The target is the LpdD-like chaperone-like domain-containing protein from Phascolarctobacterium.

Target sequence: MATVAGNIELSVTVFLCGEDLNVSVVGGSKGHIGACAIAFLLGKNIEANLTVIDRHKEGALAEDTAKKLTSLFSCVATVSVGIHIDNAEKEEIKLLVRNFEQCIKILIKKLRKII

Starting nanobody, numbered sequentially along the chain: EVQLVESGGGVVQPGGSLRLSCAASGFTISRYDMYWYRQAAGIERELIASITSRGSTNYVDSVKGRFTISRDNSENTMYLQMNSLRAEDTGLYYCARGLAEVIGNLIIVDNGAEYWGQGTLVTVSS

Backbone model:
Amino acid sequence: MATVAGNIELSVTVFLCGEDLNVSVVGGSKGHIGACAIAFLLGKNIEANLTVIDRHKEGALAEDTAKKLTSLFSCVATVSVGIHIDNAEKEEIKLLVRNFEQCIKILIKKLRKII
Amino acid sequence: EVQLVESGGGVVQPGGSLRLSCAASGFTISRYDMYWYRQAAGIERELIASITSRGSTNYVDSVKGRFTISRDNSENTMYLQMNSLRAEDTGLYYCARGLAEVIGNLIIVDNGAEYWGQGTLVTVSS
Repeated sequence: MATVAGNIELSVTVFLCGEDLNVSVVGGSKGHIGACAIAFLLGKNIEANLTVIDRHKEGALAEDTAKKLTSLFSCVATVSVGIHIDNAEKEEIKLLVRNFEQCIKILIKKLRKII
Repeated sequence: EVQLVESGGGVVQPGGSLRLSCAASGFTISRYDMYWYRQAAGIERELIASITSRGSTNYVDSVKGRFTISRDNSENTMYLQMNSLRAEDTGLYYCARGLAEVIGNLIIVDNGAEYWGQGTLVTVSS
């Protein structure tokens, strides 16, 4: 697993809404929202709704993260993802995904200390 | 520029006390989790105490009851009060800043580097 080092490419901001989580992920050179997901518990199941503006890029990140947060914290979680790099190479995309995952790990660790 | 500067280390006899300081600049310590680590020769760095942005403290068992972490937000400084020191407490002591910033109901995380001080040496010998 890669360590969190070097230049900052992503920022994750969470606004705590009671027990629920509003999460925004911004990164790259010019951020604009590519996807947004909301996840919640319906009985024993985790349900999610996903809206994709940029059909192929941010959708999985938003949905997977929302479901993960709902699963871990038994809450409603919204996750908005806006990541953009001009002319991104495959290796840059891999690095962004890795940095995204690392930021989410840091967030989860911090949330466990607050909740 | 983010900086952490440890001080207060020295030579002390077993049973003695020391107070370590971690002076922070370039950020507000109350917005972050803060940590004390120690490193004995030939051993990996060990987390020994933490204080959260909200003031909750935690300690490893080997120091619990003997060490107290605290902070003075007006001086932007964290402390480690070490009492009843033992030979096994000898080592290089580091402070570190966590990666999550908390401002009220807002949490900000970025994929940046952890920040560490240079360390201050504590020697407990008879």

Every structure and outcome here is computed from a prediction of the binding interface, and none is measured.

## Round 1: positions 103 and 112

I to V at position 103 and G to D at position 112 give a binder predicted to be on par with the start. Neither position holds a steady target contact beforehand, and V103 still has none. Binder D112 puts a negative charge near target E9, at no evident net cost. The starting sequence remains the working design.

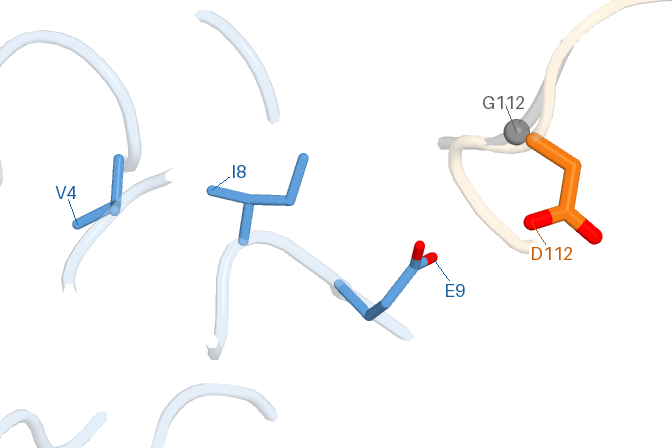
G to D at binder position 112, with the old residue in gray, the new one in orange and target V4, I8 and E9 in blue. These views use one predicted model apiece and draw its polar contacts as dashes; the text follows the consensus of the predictions, so the two can differ.

## Round 2: position 106

With L to Y at position 106, predicted binding holds steady. The binder's leucine lies against T13 and F15 on a target strand, while tyrosine touches only F15. An aromatic contact there may offset the one lost. The working design keeps its leucine.

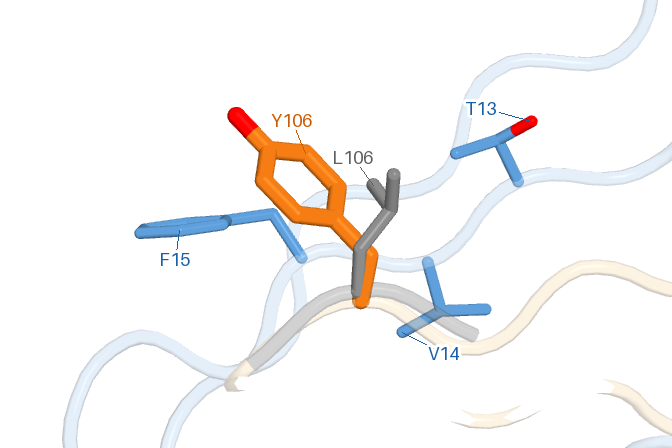
L to Y at binder position 106, beside target T13, V14 and F15.

## Round 3: position 105

There is reason to expect that N to G at position 105 weakens binding. Binder N105 rests against target F15 and L16 and forms a backbone hydrogen bond with L16. Glycine keeps the bond but loses the packing, and may also loosen this loop, CDR3. New contacts from binder V102 to target K110 and binder I107 to target L111 apparently do not compensate. The change is dropped.

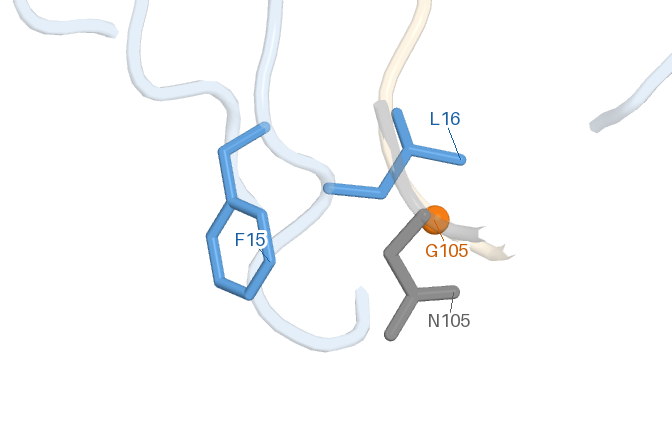
N to G at binder position 105, with target F15 and L16.

## Round 4: position 99

L to A at position 99 gives a better predicted binder than the working design. Either residue touches I106 on the target helix. Elsewhere, binder I107 gains contact with target L107 and L111, while binder N111 loses contact with target C103. The smaller side chain may let the loop settle closer to the helix's leucines. A99 enters the working design.

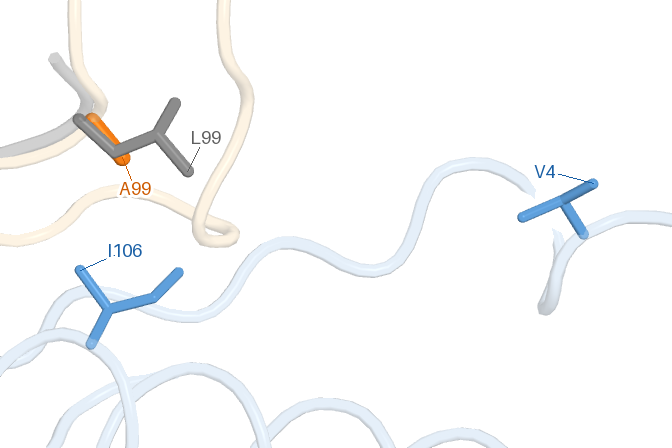
L to A at binder position 99, with target V4 and I106.

## Round 5: positions 100 and 107

With A to W at position 100 and I to K at position 107, predicted binding deteriorates sharply. Binder A100 sits against target K110, and binder I107 nestles among target L16, L107, L111 and I114. The variant cannot be placed reliably, so its contacts are unknown. Tryptophan may be too bulky, and lysine would bring charge into a hydrophobic patch; either could be responsible. Neither is kept.

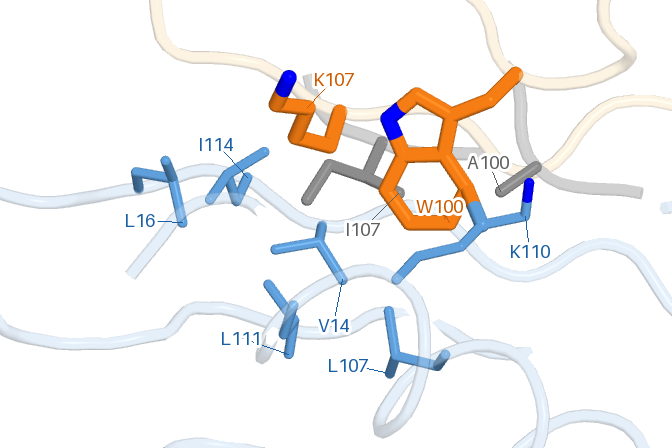
I to K at binder position 107 and A to W at position 100, with target V14, L16, L107, K110, L111 and I114.

## Round 6: position 111

N to V at position 111 is expected to make binding weaker. In the working design, binder N111 touches target E9 and hydrogen-bonds to the backbone of target L10 through both its backbone and its side chain. Valine loses these bonds and lies against target Q102 and C103, while binder I107 loses target L107. The amide plausibly ties this end of the loop to the strand. N111 stays.

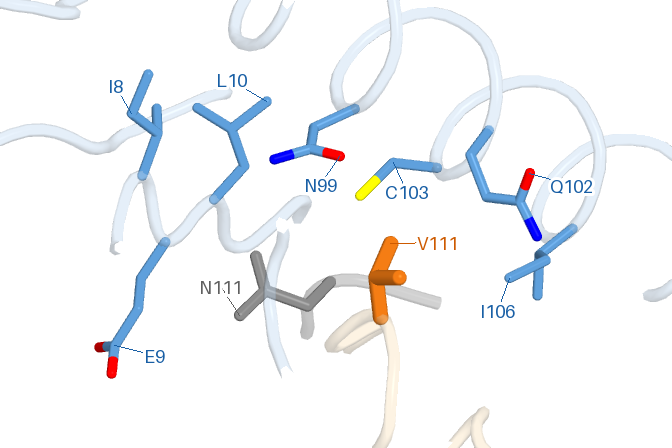
N to V at binder position 111, among target E9, L10, N99, Q102 and C103.

## Round 7: positions 53, 101 and 112

S to D at position 53, E to D at position 101 and G to F at position 112 give a poorer predicted binder. Position 53, in CDR2, trades a hydrogen bond to target K110 for a salt bridge, and position 101 has no steady contact either way. Binder G112 grazes target C103 and I106, whereas phenylalanine finds no lasting partner. Binder N111 gains contacts with target I8 and L10, but binder I107 loses target L111. Replacing glycine may distort the loop, though the changes are not separated here. All are dropped.

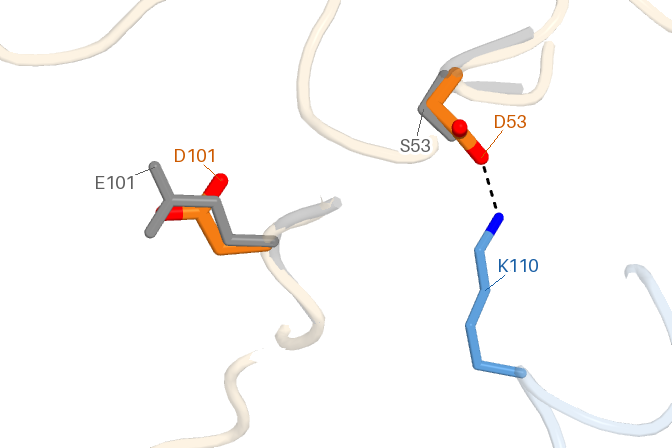
S to D at binder position 53 and E to D at position 101, with target K110.

## Round 8: position 108

With I to P at position 108, modelled binding falls far below that of the working design. Binder I108 only brushes target S11, V12 and T13, yet the variant has no dependable placement. Its neighbours, binder I107 and V109, pair through their backbones with target V14 and V12. Proline restricts backbone shape and probably disrupts this strand pairing. I108 stays.

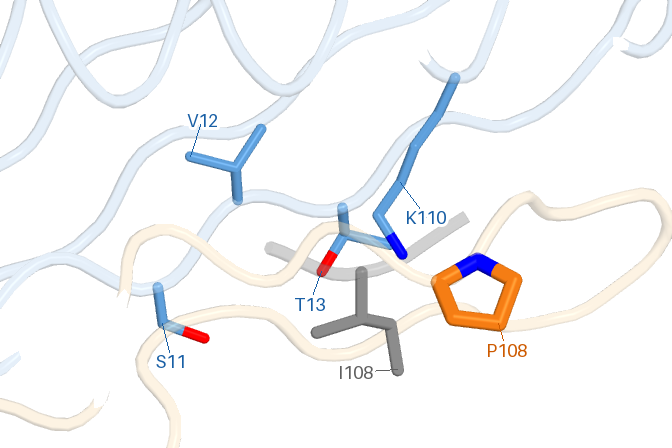
I to P at binder position 108, with target S11, V12, T13 and K110.

## Round 9: positions 106 and 110

There is reason to expect that L to I at position 106, together with D to K at position 110, strengthens binding. Isoleucine keeps the contact with target F15 and gives up T13. Lysine lies against target S11, where aspartate makes a hydrogen bond. Binder N111 gains a bond to the backbone of target I8 and contact with target N99. Isoleucine's preference for strands may help, as may removing negative charge from the region of target E9, but neither effect is isolated. Both changes carry forward.

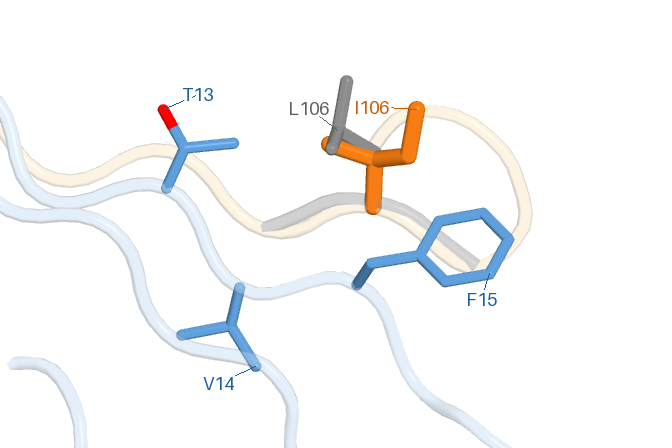
L to I at binder position 106, beside target T13, V14 and F15.

## Round 10: position 115

Y to I at position 115 yields a binder predicted to be better than the working design. Neither residue touches the target consistently, so the contacts do not explain the gain. I115 joins the working design.

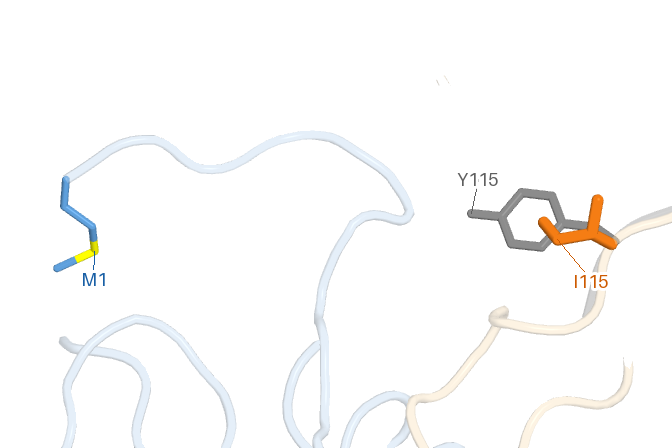
Y to I at binder position 115, with target M1.

## Round 11: position 109

With V to T at position 109, predicted binding drops steeply. Binder V109 pairs with the backbone of target V12 and presses its side chain against target C103, I106 and L107. No trustworthy arrangement emerges for the variant. Threonine is nearly the same shape but replaces a methyl with a hydroxyl, which suggests that this site tolerates polarity poorly. V109 stays.

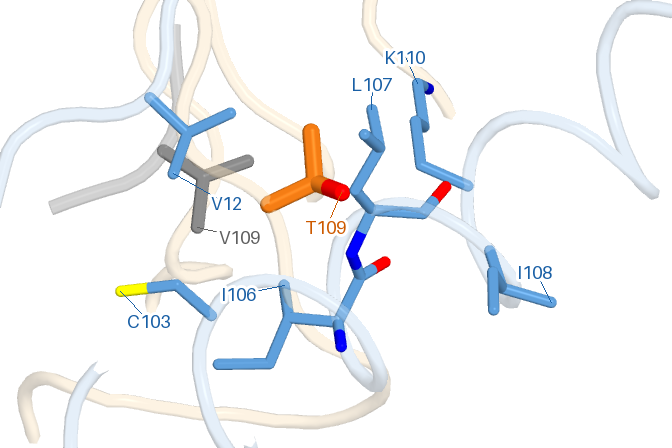
V to T at binder position 109, with the variant laid onto the earlier design's pose near target V12, C103, I106 and L107.

## Round 12: positions 105, 108 and 110

N to L at position 105, I to V at position 108 and K to I at position 110 are expected to make binding much weaker. The binder docks differently, and position 105 pairs with target L10 instead of L16. Binder residues 108 and 110 leave target S11 for the helix, where both meet target L107 and K110. The added hydrophobic side chains may encourage this other alignment of the loop. None of the changes is kept.

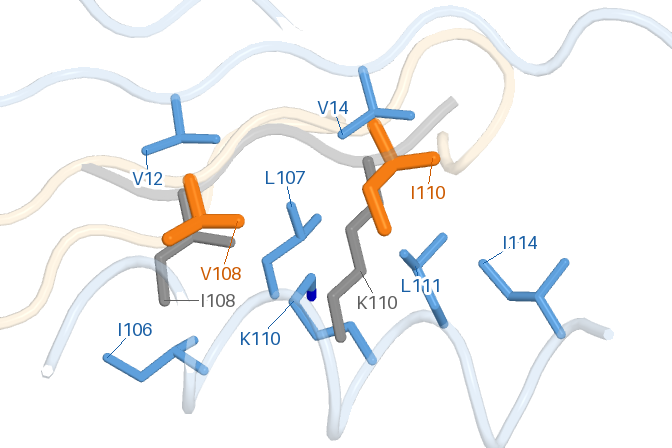
K to I at binder position 110 and I to V at position 108, with the old binder laid onto the new pose near target I106, L107, K110, L111 and I114.

## Round 13: positions 53, 54 and 113

S to T at position 53, R to K at position 54 and A to G at position 113 give a better predicted binder. Threonine preserves the hydrogen bond to target K110. Position 54 loses a glancing contact with target I114, position 113 has no steady contact either way, and binder N111 loses its bond to target I8. These contacts offer no clear reason for the improvement. All three changes enter the working design.

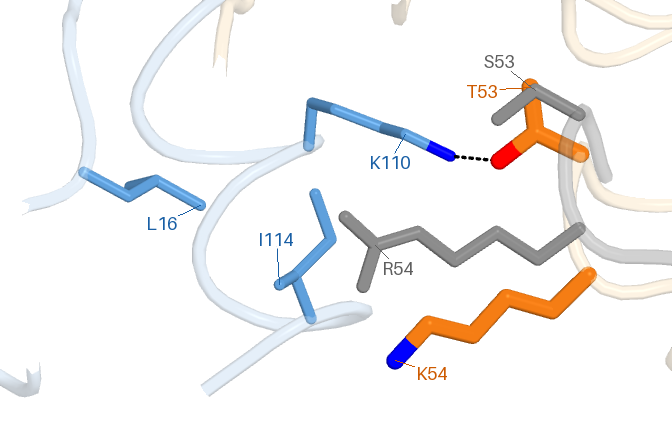
S to T at binder position 53 and R to K at position 54, with target L16, K110 and I114.

## Round 14: position 53

With T to D at position 53, computed binding stays about level. The hydrogen bond to target K110 becomes a salt bridge, and binder N111 regains its bond to target I8. Binder D33 already pairs with that lysine, so another acid may add little. This also hints that the loss in round 7 involves the accompanying changes. T53 stays.

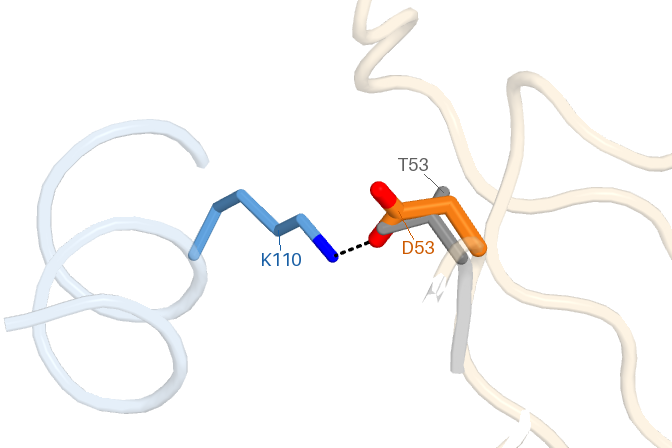
T to D at binder position 53, beside target K110.

## Round 15: positions 100, 109 and 111

A to G at position 100, V to L at position 109 and N to L at position 111 are expected to weaken binding greatly. Glycine loses contact with target K110, and binder L109 loses target C103. Binder L111 gains target Q102 and C103 but lacks the side-chain bond to target L10. Binder T53, A99 and I107 also lose helix contacts. Backbone pairing with target V12 and L10 survives, which suggests that it is not sufficient without a close side-chain fit. The working design is unchanged.

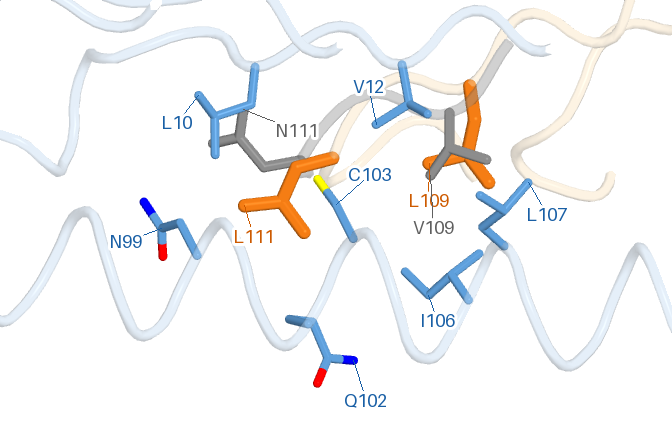
V to L at binder position 109 and N to L at position 111, among target L10, V12, N99, Q102, C103, I106 and L107.

## Round 16: positions 31, 100 and 110

R to K at position 31, A to D at position 100 and K to G at position 110 give a far poorer predicted binder. Beforehand, binder R31 has no steady contact, A100 touches target K110, and the binder's own K110 touches target S11. The variant's placement is too uncertain to read. Aspartate may fit poorly despite the nearby positive charge, or glycine may slacken the paired strand. The changes are dropped.

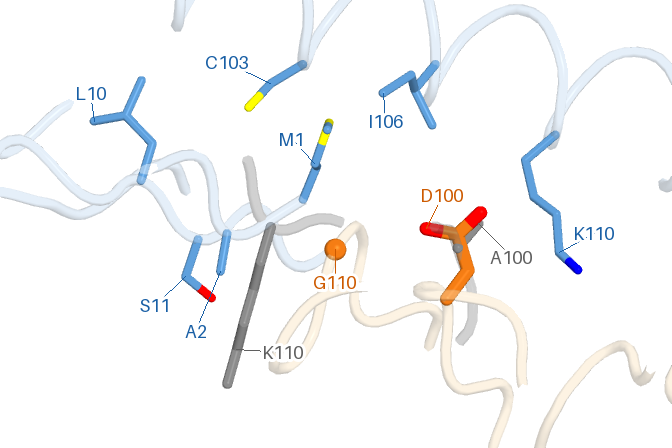
K to G at binder position 110 and A to D at position 100, with target L10, S11, C103, I106 and K110.

## The resulting design

The best design overall comes from round 13 and is predicted to bind far better than the start, with a confidently modelled interface. Its new residues are T53, K54, A99, I106, K110, G113 and I115.

Final sequence: EVQLVESGGGVVQPGGSLRLSCAASGFTISRYDMYWYRQAAGIERELIASITTKGSTNYVDSVKGRFTISRDNSENTMYLQMNSLRAEDTGLYYCARGAAEVIGNIIIVKNGGEIWGQGTLVTVSS

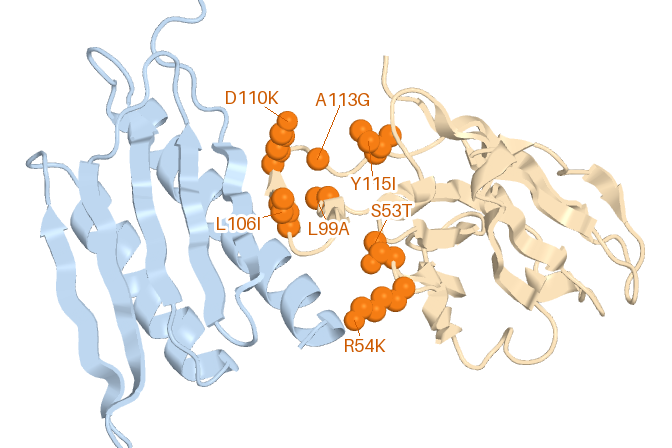
The final complex, with the target in pale blue, the binder in pale orange and side chains that differ from the start as orange spheres.

The predictions favor a CDR3 that runs alongside the target's strand, pairing the backbones of binder N105, I107, V109 and N111 with target L16, V14, V12 and L10. In the middle, branched hydrophobic side chains suit the space between strand and helix: isoleucine at binder position 107 and valine at 109. At the ends, 105 and 111, they favor asparagine, whose amide can also bond to the target backbone.

Against the helix, they favor small alanines at binder positions 99 and 100. Target K110 and K113 take polar partners: binder D33 forms salt bridges with both, while the hydroxyl-bearing T53 and Y35 bond to K110 and K113 respectively. D33 and Y35 are never varied, so their importance is inferred from contacts alone.

Single changes argue against glycine at binder position 105, proline at 108, threonine at 109 and valine at 111. Combined changes warn, less specifically, against bulk or charge at 100, charge at 107, and hydrophobic replacements at 105 and 110 that may realign the loop.